Interviewer: The target is a bacterial HTH hxlR-type domain-containing protein: MLIITMLGDGPRRFNELKRMVNGVSQRMLTLSLRGLERDGLITRTVTPSTPPRVDYELTELGRSLLGTVSALSAWALENQGEIQKARTAFDASVQ

The starting nanobody is: QVQLVETGGGLVQAGGSLRLSCATSGFTLDDYVNGWYRQAPGKERELVASILFDDDIVYADSVKGRFTISRDNAKNTISLEMNSLKPDDTAVYYCNIYDLGNEDDQNWGQGTQVTVSS

Structure prediction before any mutation:
């Protein structure tokens, strides 16, 4: 989801994606990218340079998802306050 | 802490074969990019073969079909089987390991000389 947005402006190297997603381990990022590739949402291109370069890019299908992801993000942002109120009330009720 | 030691280099006639081995310590190999590079006199170091994090393998075009990279995680070794060797394959061969998310922190062995006579 966040990765789909980050690839919206074109291909990205693994290192670029890792720097853009603070606090995510390499393994978690790799598993997420593998899942997106398996679902046909991104492509992975390996260039045999020195050292090898790995680039990720949205497929046509992945690009078609970009609008949906953006709409979901906007909804989450608009409702963040209500969600936090509900969380606070829930956490208080189980104490 | 991190150690990489190459073995298996030597002199071989064109058309011959060699197997290089890299003993590693201080790594869990399947979490890292591992590879073999080479440097001929007067040239820059170049990729020969690499095993990426998820077992995807990359070869330089000049060695495709002739060289095979493999790793043994239980023994912490990375191997390069070289067949149909040519004089142009003459170089010092280096083992390399790095974290894909930290490409600037490369770990190199001391190198092993491979010489292919015509």
């Amino acid at each position: 989801m966040l990765i789909i947005t980050m690839l919206g402006d074109g291909p990205r190297r693994f290192n670029e994606l890792k720097r853009m997603v603070n606090g995510v381990s390499q393994r978690m990022l790799t598993l997420s990218l593998r899942g997106l590739e398996r679902d046909g949402l991104i492509t992975r291109t390996v260039t045999p340079s020195t050292p090898p370069r790995v680039d990720y890019e949205l497929t046509e299908l992945g690009r078609s998802l970009l609008g949906t992801v953006s709409a979901l993000s906007a909804w989450a942002l608009e409702n963040q306050g209500e969600i936090q109120k509900a969380r606070t009330a829930f956490d208080a009720s189980v104490q | 802490q991190v150690q990489l030691v190459e073995t298996g280099g030597g002199l071989v006639q064109a058309g011959g074969s060699l197997r290089l081995s890299c003993a590693t310590s201080g790594f869990t190999l399947d979490d890292y990019v591992n590879g073999w590079y080479r440097q001929a006199p007067g040239k820059e170091r170049e990729l020969v073969a690499s095993i990426l994090f998820d077992d995807d393998i990359v070869y330089a075009d000049s060695v495709k079909g002739r060289f095979t990279i493999s790793r043994d995680n239980a023994k912490n070794t990375i191997s390069l089987e070289m067949n149909s060797l040519k004089p142009d394959d003459t170089a010092v061969y280096y083992c390399n390991i790095y974290d894909l998310g930290n490409e600037d922190d490369q770990n190199w062995g001391q190198g092993t000389q491979v010489t292919v006579s015509s």

Every structure and binding effect described here is computed, not measured.

Numbering sequentially along each chain, the first step is D54E in the binder's CDR2. What happens?

Designer: The starting design has no reliable pose, so D54 has no assignable contacts. Computed binding stays level, and we keep the start. The longer acid leaves the pose unresolved.

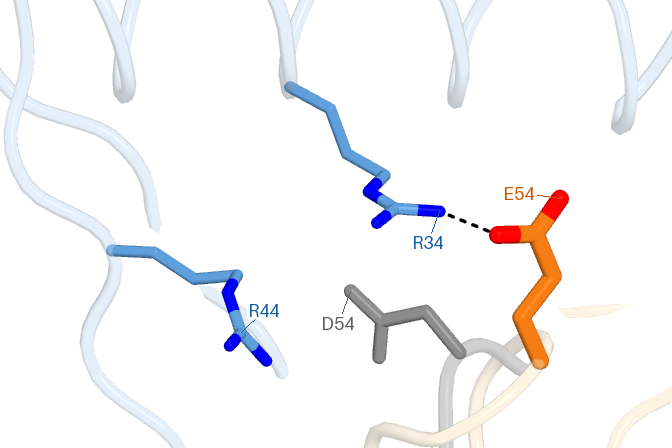
D54E is shown with target R34 and R44, the old side chain gray, the new one orange and target residues blue. Dashes in these pictures mark polar contacts in a single prediction; the text counts only contacts that most of the models share.

Interviewer: What about L52T+D99G, in CDR2 and CDR3?

Designer: Their original contacts are likewise unknown. Computed binding goes down, so both are dropped. There is still no dependable pose to explain why.

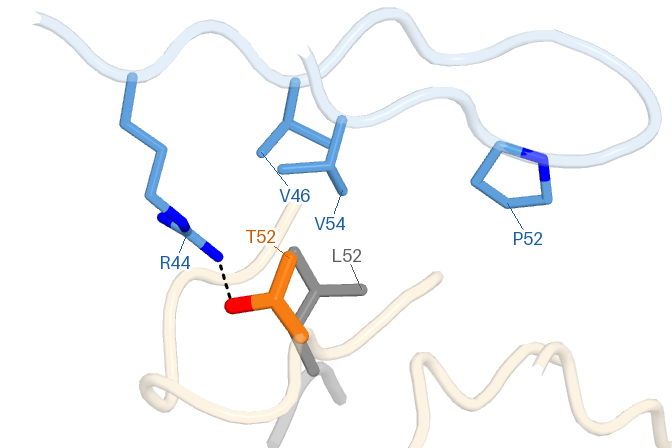
L52T is shown with target R44, V46, P52 and V54.

Interviewer: And Y98H+L100E in CDR3?

Designer: Neither old residue has known partners. The calculation favors this pair, giving the best design so far. A pose emerges: H98 rests against target P51, while E100 forms a salt bridge with target R13 and hydrogen bonds with N15. An acid plausibly suits that arginine better than leucine does, but neither substitution is tested alone.

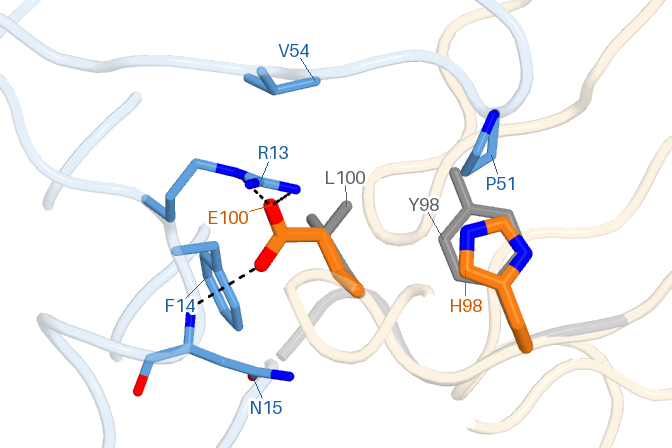
Y98H+L100E is shown with target R13, N15 and P51, the old binder laid onto the new pose.

Interviewer: What does F53L do in CDR2?

Designer: F53 lies against target F14 and V54, its backbone hydrogen bonding to Q26. Computed binding goes up, and we keep L53. It retains that bond and touches F14 and Q26. Binder D54 gains contacts with target F14 and Y56, although packing on target V46 and P48 is lost. The smaller side chain may let the loop settle differently.

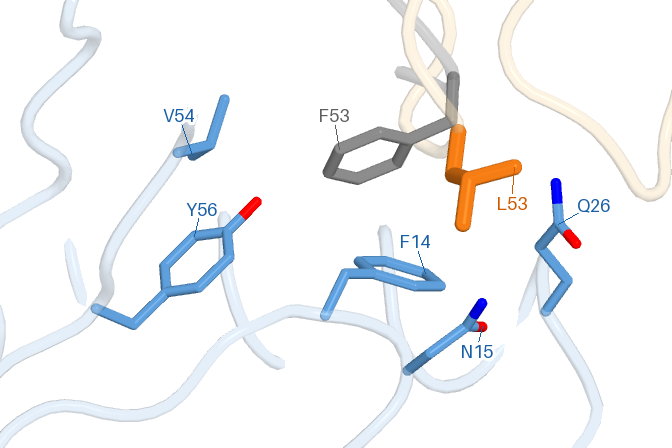
F53L is shown with target F14, Q26, V54 and Y56.

Interviewer: How about D30N+S50M+E103W, across all three CDRs?

Designer: D30's backbone bonds to target Q26, S50 touches target P52, and E103 pairs with target R13 while touching P51. Computed binding drops sharply, and all three are discarded. The pose becomes uncertain, perhaps through crowding at the prolines or the lost charge pair.

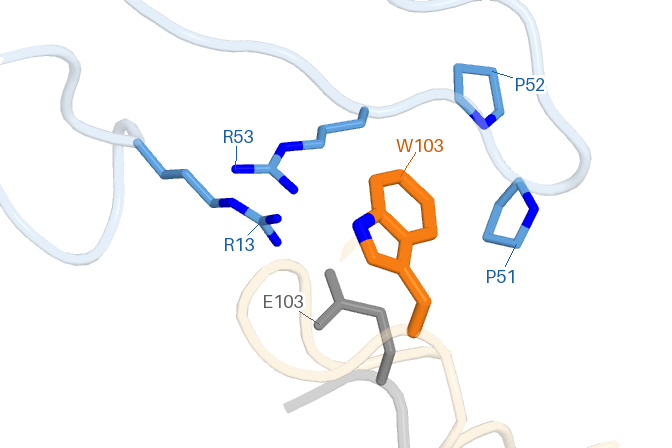
E103W is shown with target R13, P51, P52 and R53.

Interviewer: And G101D in CDR3?

Designer: G101 only grazes target R13. The substitution is favored and carried forward. D101 hydrogen bonds to target N15 and forms a salt bridge with R19, while binder E103 gains one with target R53. These apparently outweigh the loss of E100's salt bridge to R13 and some neighboring hydrogen bonds to N15.

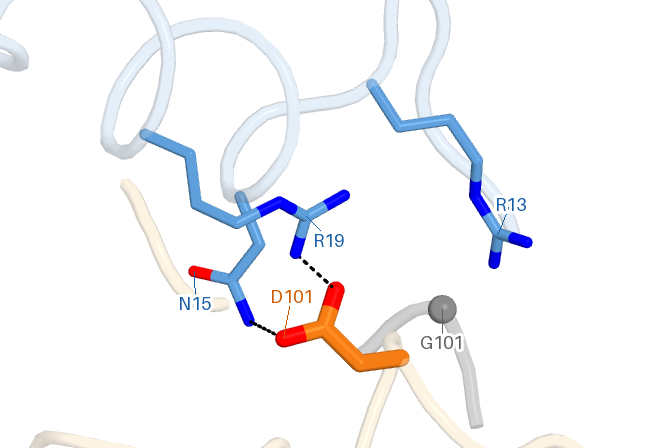
G101D is shown with target R13, N15 and R19.

Interviewer: What comes of D54G+H98F+E100L?

Designer: D54 touches target F14 and bonds with R34, R44 and Y56. H98 meets target P51, and E100 lies along target R13, bonding to the backbone of F14 and N15. The calculation strongly disfavors the set, so it is dropped. No reliable pose remains, probably because so much polar bonding disappears, though the blame cannot be divided.

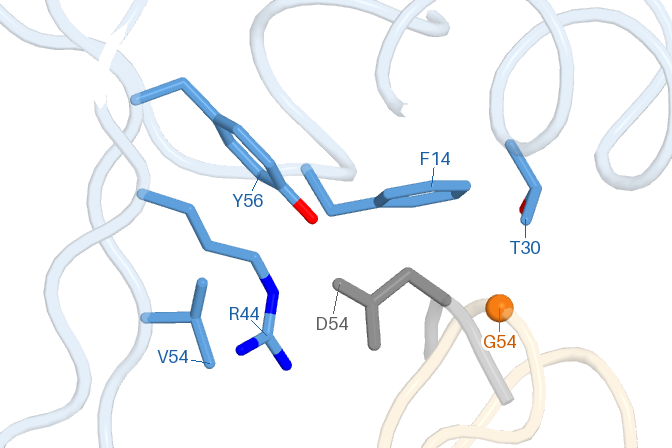
D54G is shown with target F14, R44 and Y56, the variant laid onto the earlier pose.

Interviewer: And D30S+D54R+D55E?

Designer: D30 bonds to target Q26, D54 pairs with target R44, and D55 brushes target R34. Computed binding falls steeply, and none is kept. The pose is again unresolved. Arginine at 54 may be repelled by the target's arginines, but the other substitutions could contribute.

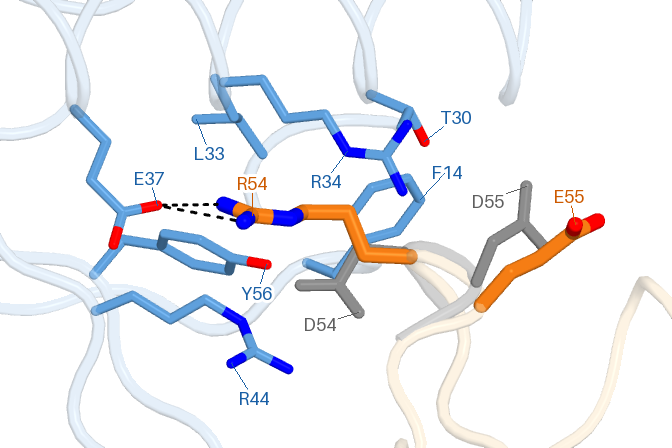
D54R+D55E is shown with target R34, E37, R44 and Y56.

Interviewer: What about D31Y in CDR1?

Designer: D31 skims target N15, K18 and Q26. Computed binding is essentially unchanged, so D31 stays. Tyrosine only brushes K18 and Q26, apparently finding little surface for its ring.

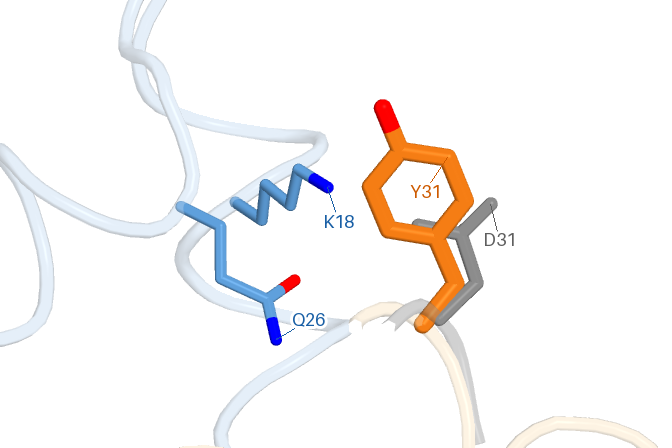
D31Y is shown with target K18 and Q26.

Interviewer: Does reversing a charge with D30K matter?

Designer: D30 holds target Q26 through its backbone. The calculation shows no real preference, and D30 stays. Lysine makes the same bond, which probably explains the tolerance.

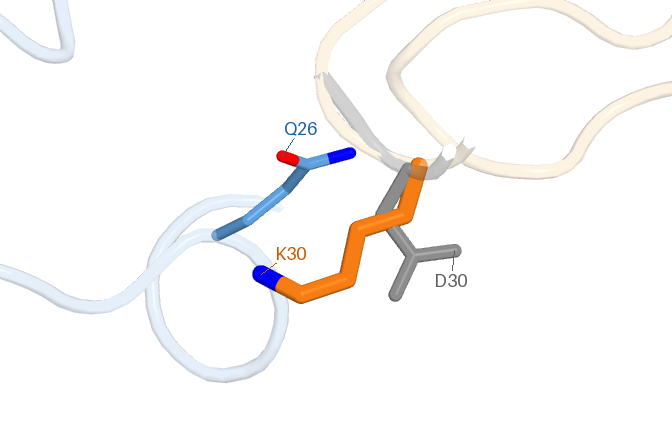
D30K is shown with target Q26.

Interviewer: And D31N?

Designer: D31 has only those glancing contacts with target N15, K18 and Q26. Computed binding holds steady, and the substitution is left out. Like tyrosine, asparagine hardly reaches K18 and Q26, suggesting a peripheral position.

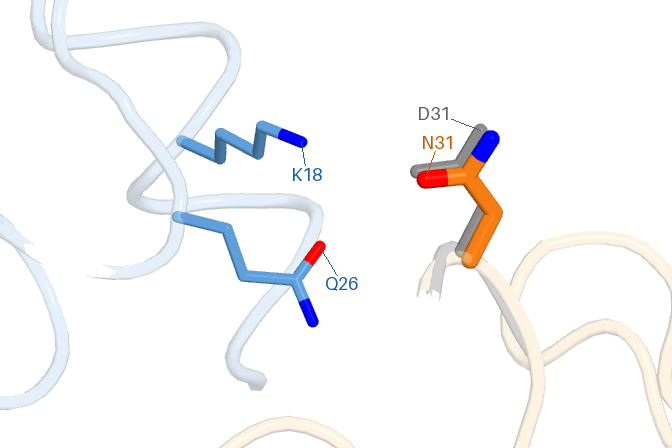
D31N is shown with target K18 and Q26.

Interviewer: What does D54E do in the best design so far?

Designer: Here D54 engages target F14, R34, R44 and Y56. Computed binding is about the same, so D54 remains. Glutamate preserves those contacts and reaches target T30, while binder D56 stops packing against R44. Either acid seems to fit.

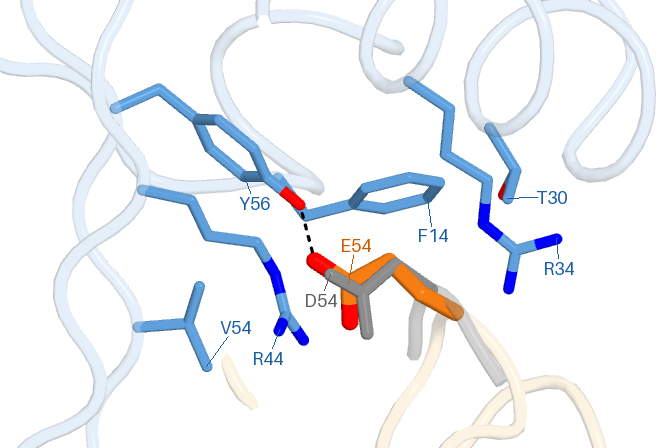
D54E is shown with target F14, T30, R34, R44 and Y56.

Interviewer: How does T28I+D55G+D101G fare?

Designer: T28, in CDR1, has no lasting target contact, D55 grazes target R34, and D101 bonds with target N15 and R19. Computed binding goes far down, and the set is rejected. I28 and G55 make no steady contact, and CDR3 returns to its earlier bonding pattern. Losing D101 probably hurts, but the drop is large beside its earlier gain, so the other substitutions may matter too.

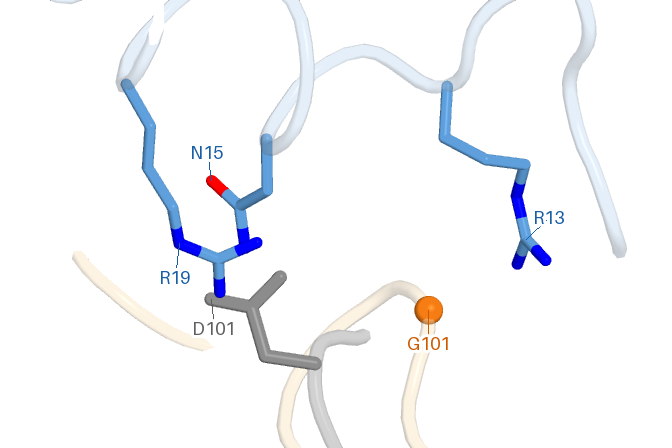
D101G is shown with target R13, N15 and R19.

Interviewer: And D30K+V33F+D54E?

Designer: D30 bonds to target Q26, V33 in CDR1 scarcely reaches target P51, and D54 engages target F14, R34, R44 and Y56. Computed binding goes up, and all three are kept. K30 retains the backbone bond, F33 lies against target P52, and E54 adds a salt bridge to R34 and packing on T30 and R44. Binder L47 gains contacts with target P48 and T50, and binder L52 with target V46. Since D30K and D54E are each neutral alone, the aromatic ring against proline may be responsible, by itself or in combination with them.

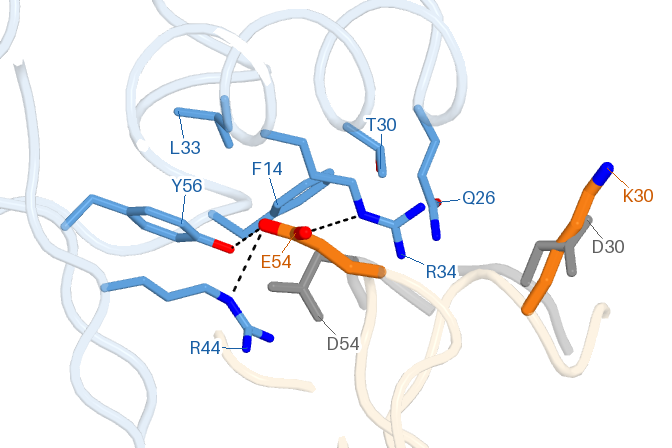
D30K+D54E is shown with target Q26, T30, R34, R44 and Y56.

Interviewer: What about F33I+S50F+L52K?

Designer: All three old residues touch target P52, and L52 also meets V46. This step is heavily disfavored and set aside. No trustworthy pose survives. Added bulk and charge may spoil a snug nonpolar fit, as might losing the ring at 33.

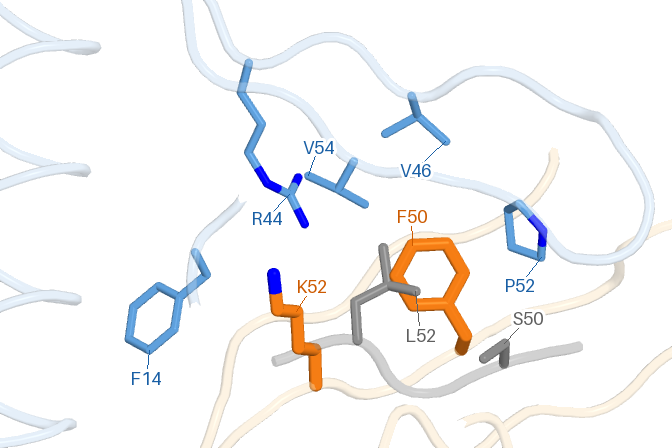
S50F+L52K is shown with target R44, V46, P52 and V54.

Interviewer: And D101S?

Designer: D101 hydrogen bonds to target N15 and pairs with R19. Computed binding goes down sharply, so D101 stays. With serine the pose is uncertain. The missing charge probably contributes, but glycine supports a pose here, so lost contacts are not the whole explanation.

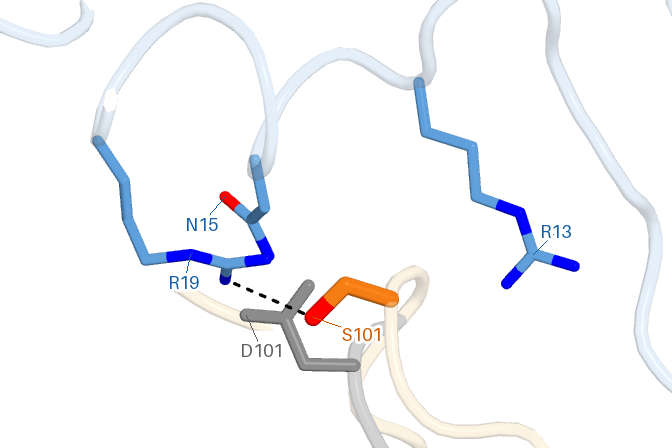
D101S is shown with target R13, N15 and R19.

Interviewer: Which design comes out best overall?

Designer: The calculation favors D30K+V33F+F53L+D54E+Y98H+L100E+G101D far above the start, with a confidently predicted interface. Its sequence is: QVQLVETGGGLVQAGGSLRLSCATSGFTLKDYFNGWYRQAPGKERELVASILLEDDIVYADSVKGRFTISRDNAKNTISLEMNSLKPDDTAVYYCNIHDEDNEDDQNWGQGTQVTVSS

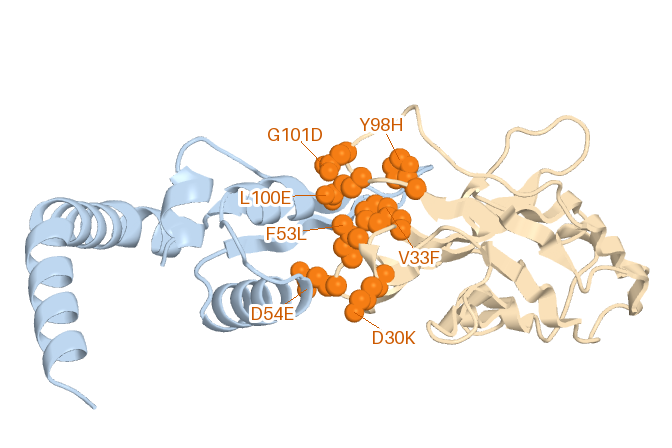
The final complex is shown with the target pale blue, the binder pale orange and side chains that differ from the start as orange spheres.

Interviewer: What does this target want from a binder?

Designer: The predictions favor acids facing its arginines. In CDR2, position 54 takes aspartate or glutamate beside target R34, R44 and Y56, with binder D56 also pairing with R44. In CDR3, E100 bonds to the target backbone at F14 and N15, D101 reaches target N15 and R19, and E103 pairs with target R13.

They also favor close packing around the target's proline-rich loop, P48 to P52. The binder supplies it through F33, small S50, nonpolar L52 and V58, H98, and framework Y37 and L47. Beside target F14, leucine is preferred to phenylalanine at binder position 53.

Binder positions 30 and 31 tolerate the single substitutions tried. The calculation disfavors serine at 101, and combinations that remove the interface acids or put bulk at 50 and positive charge at 52.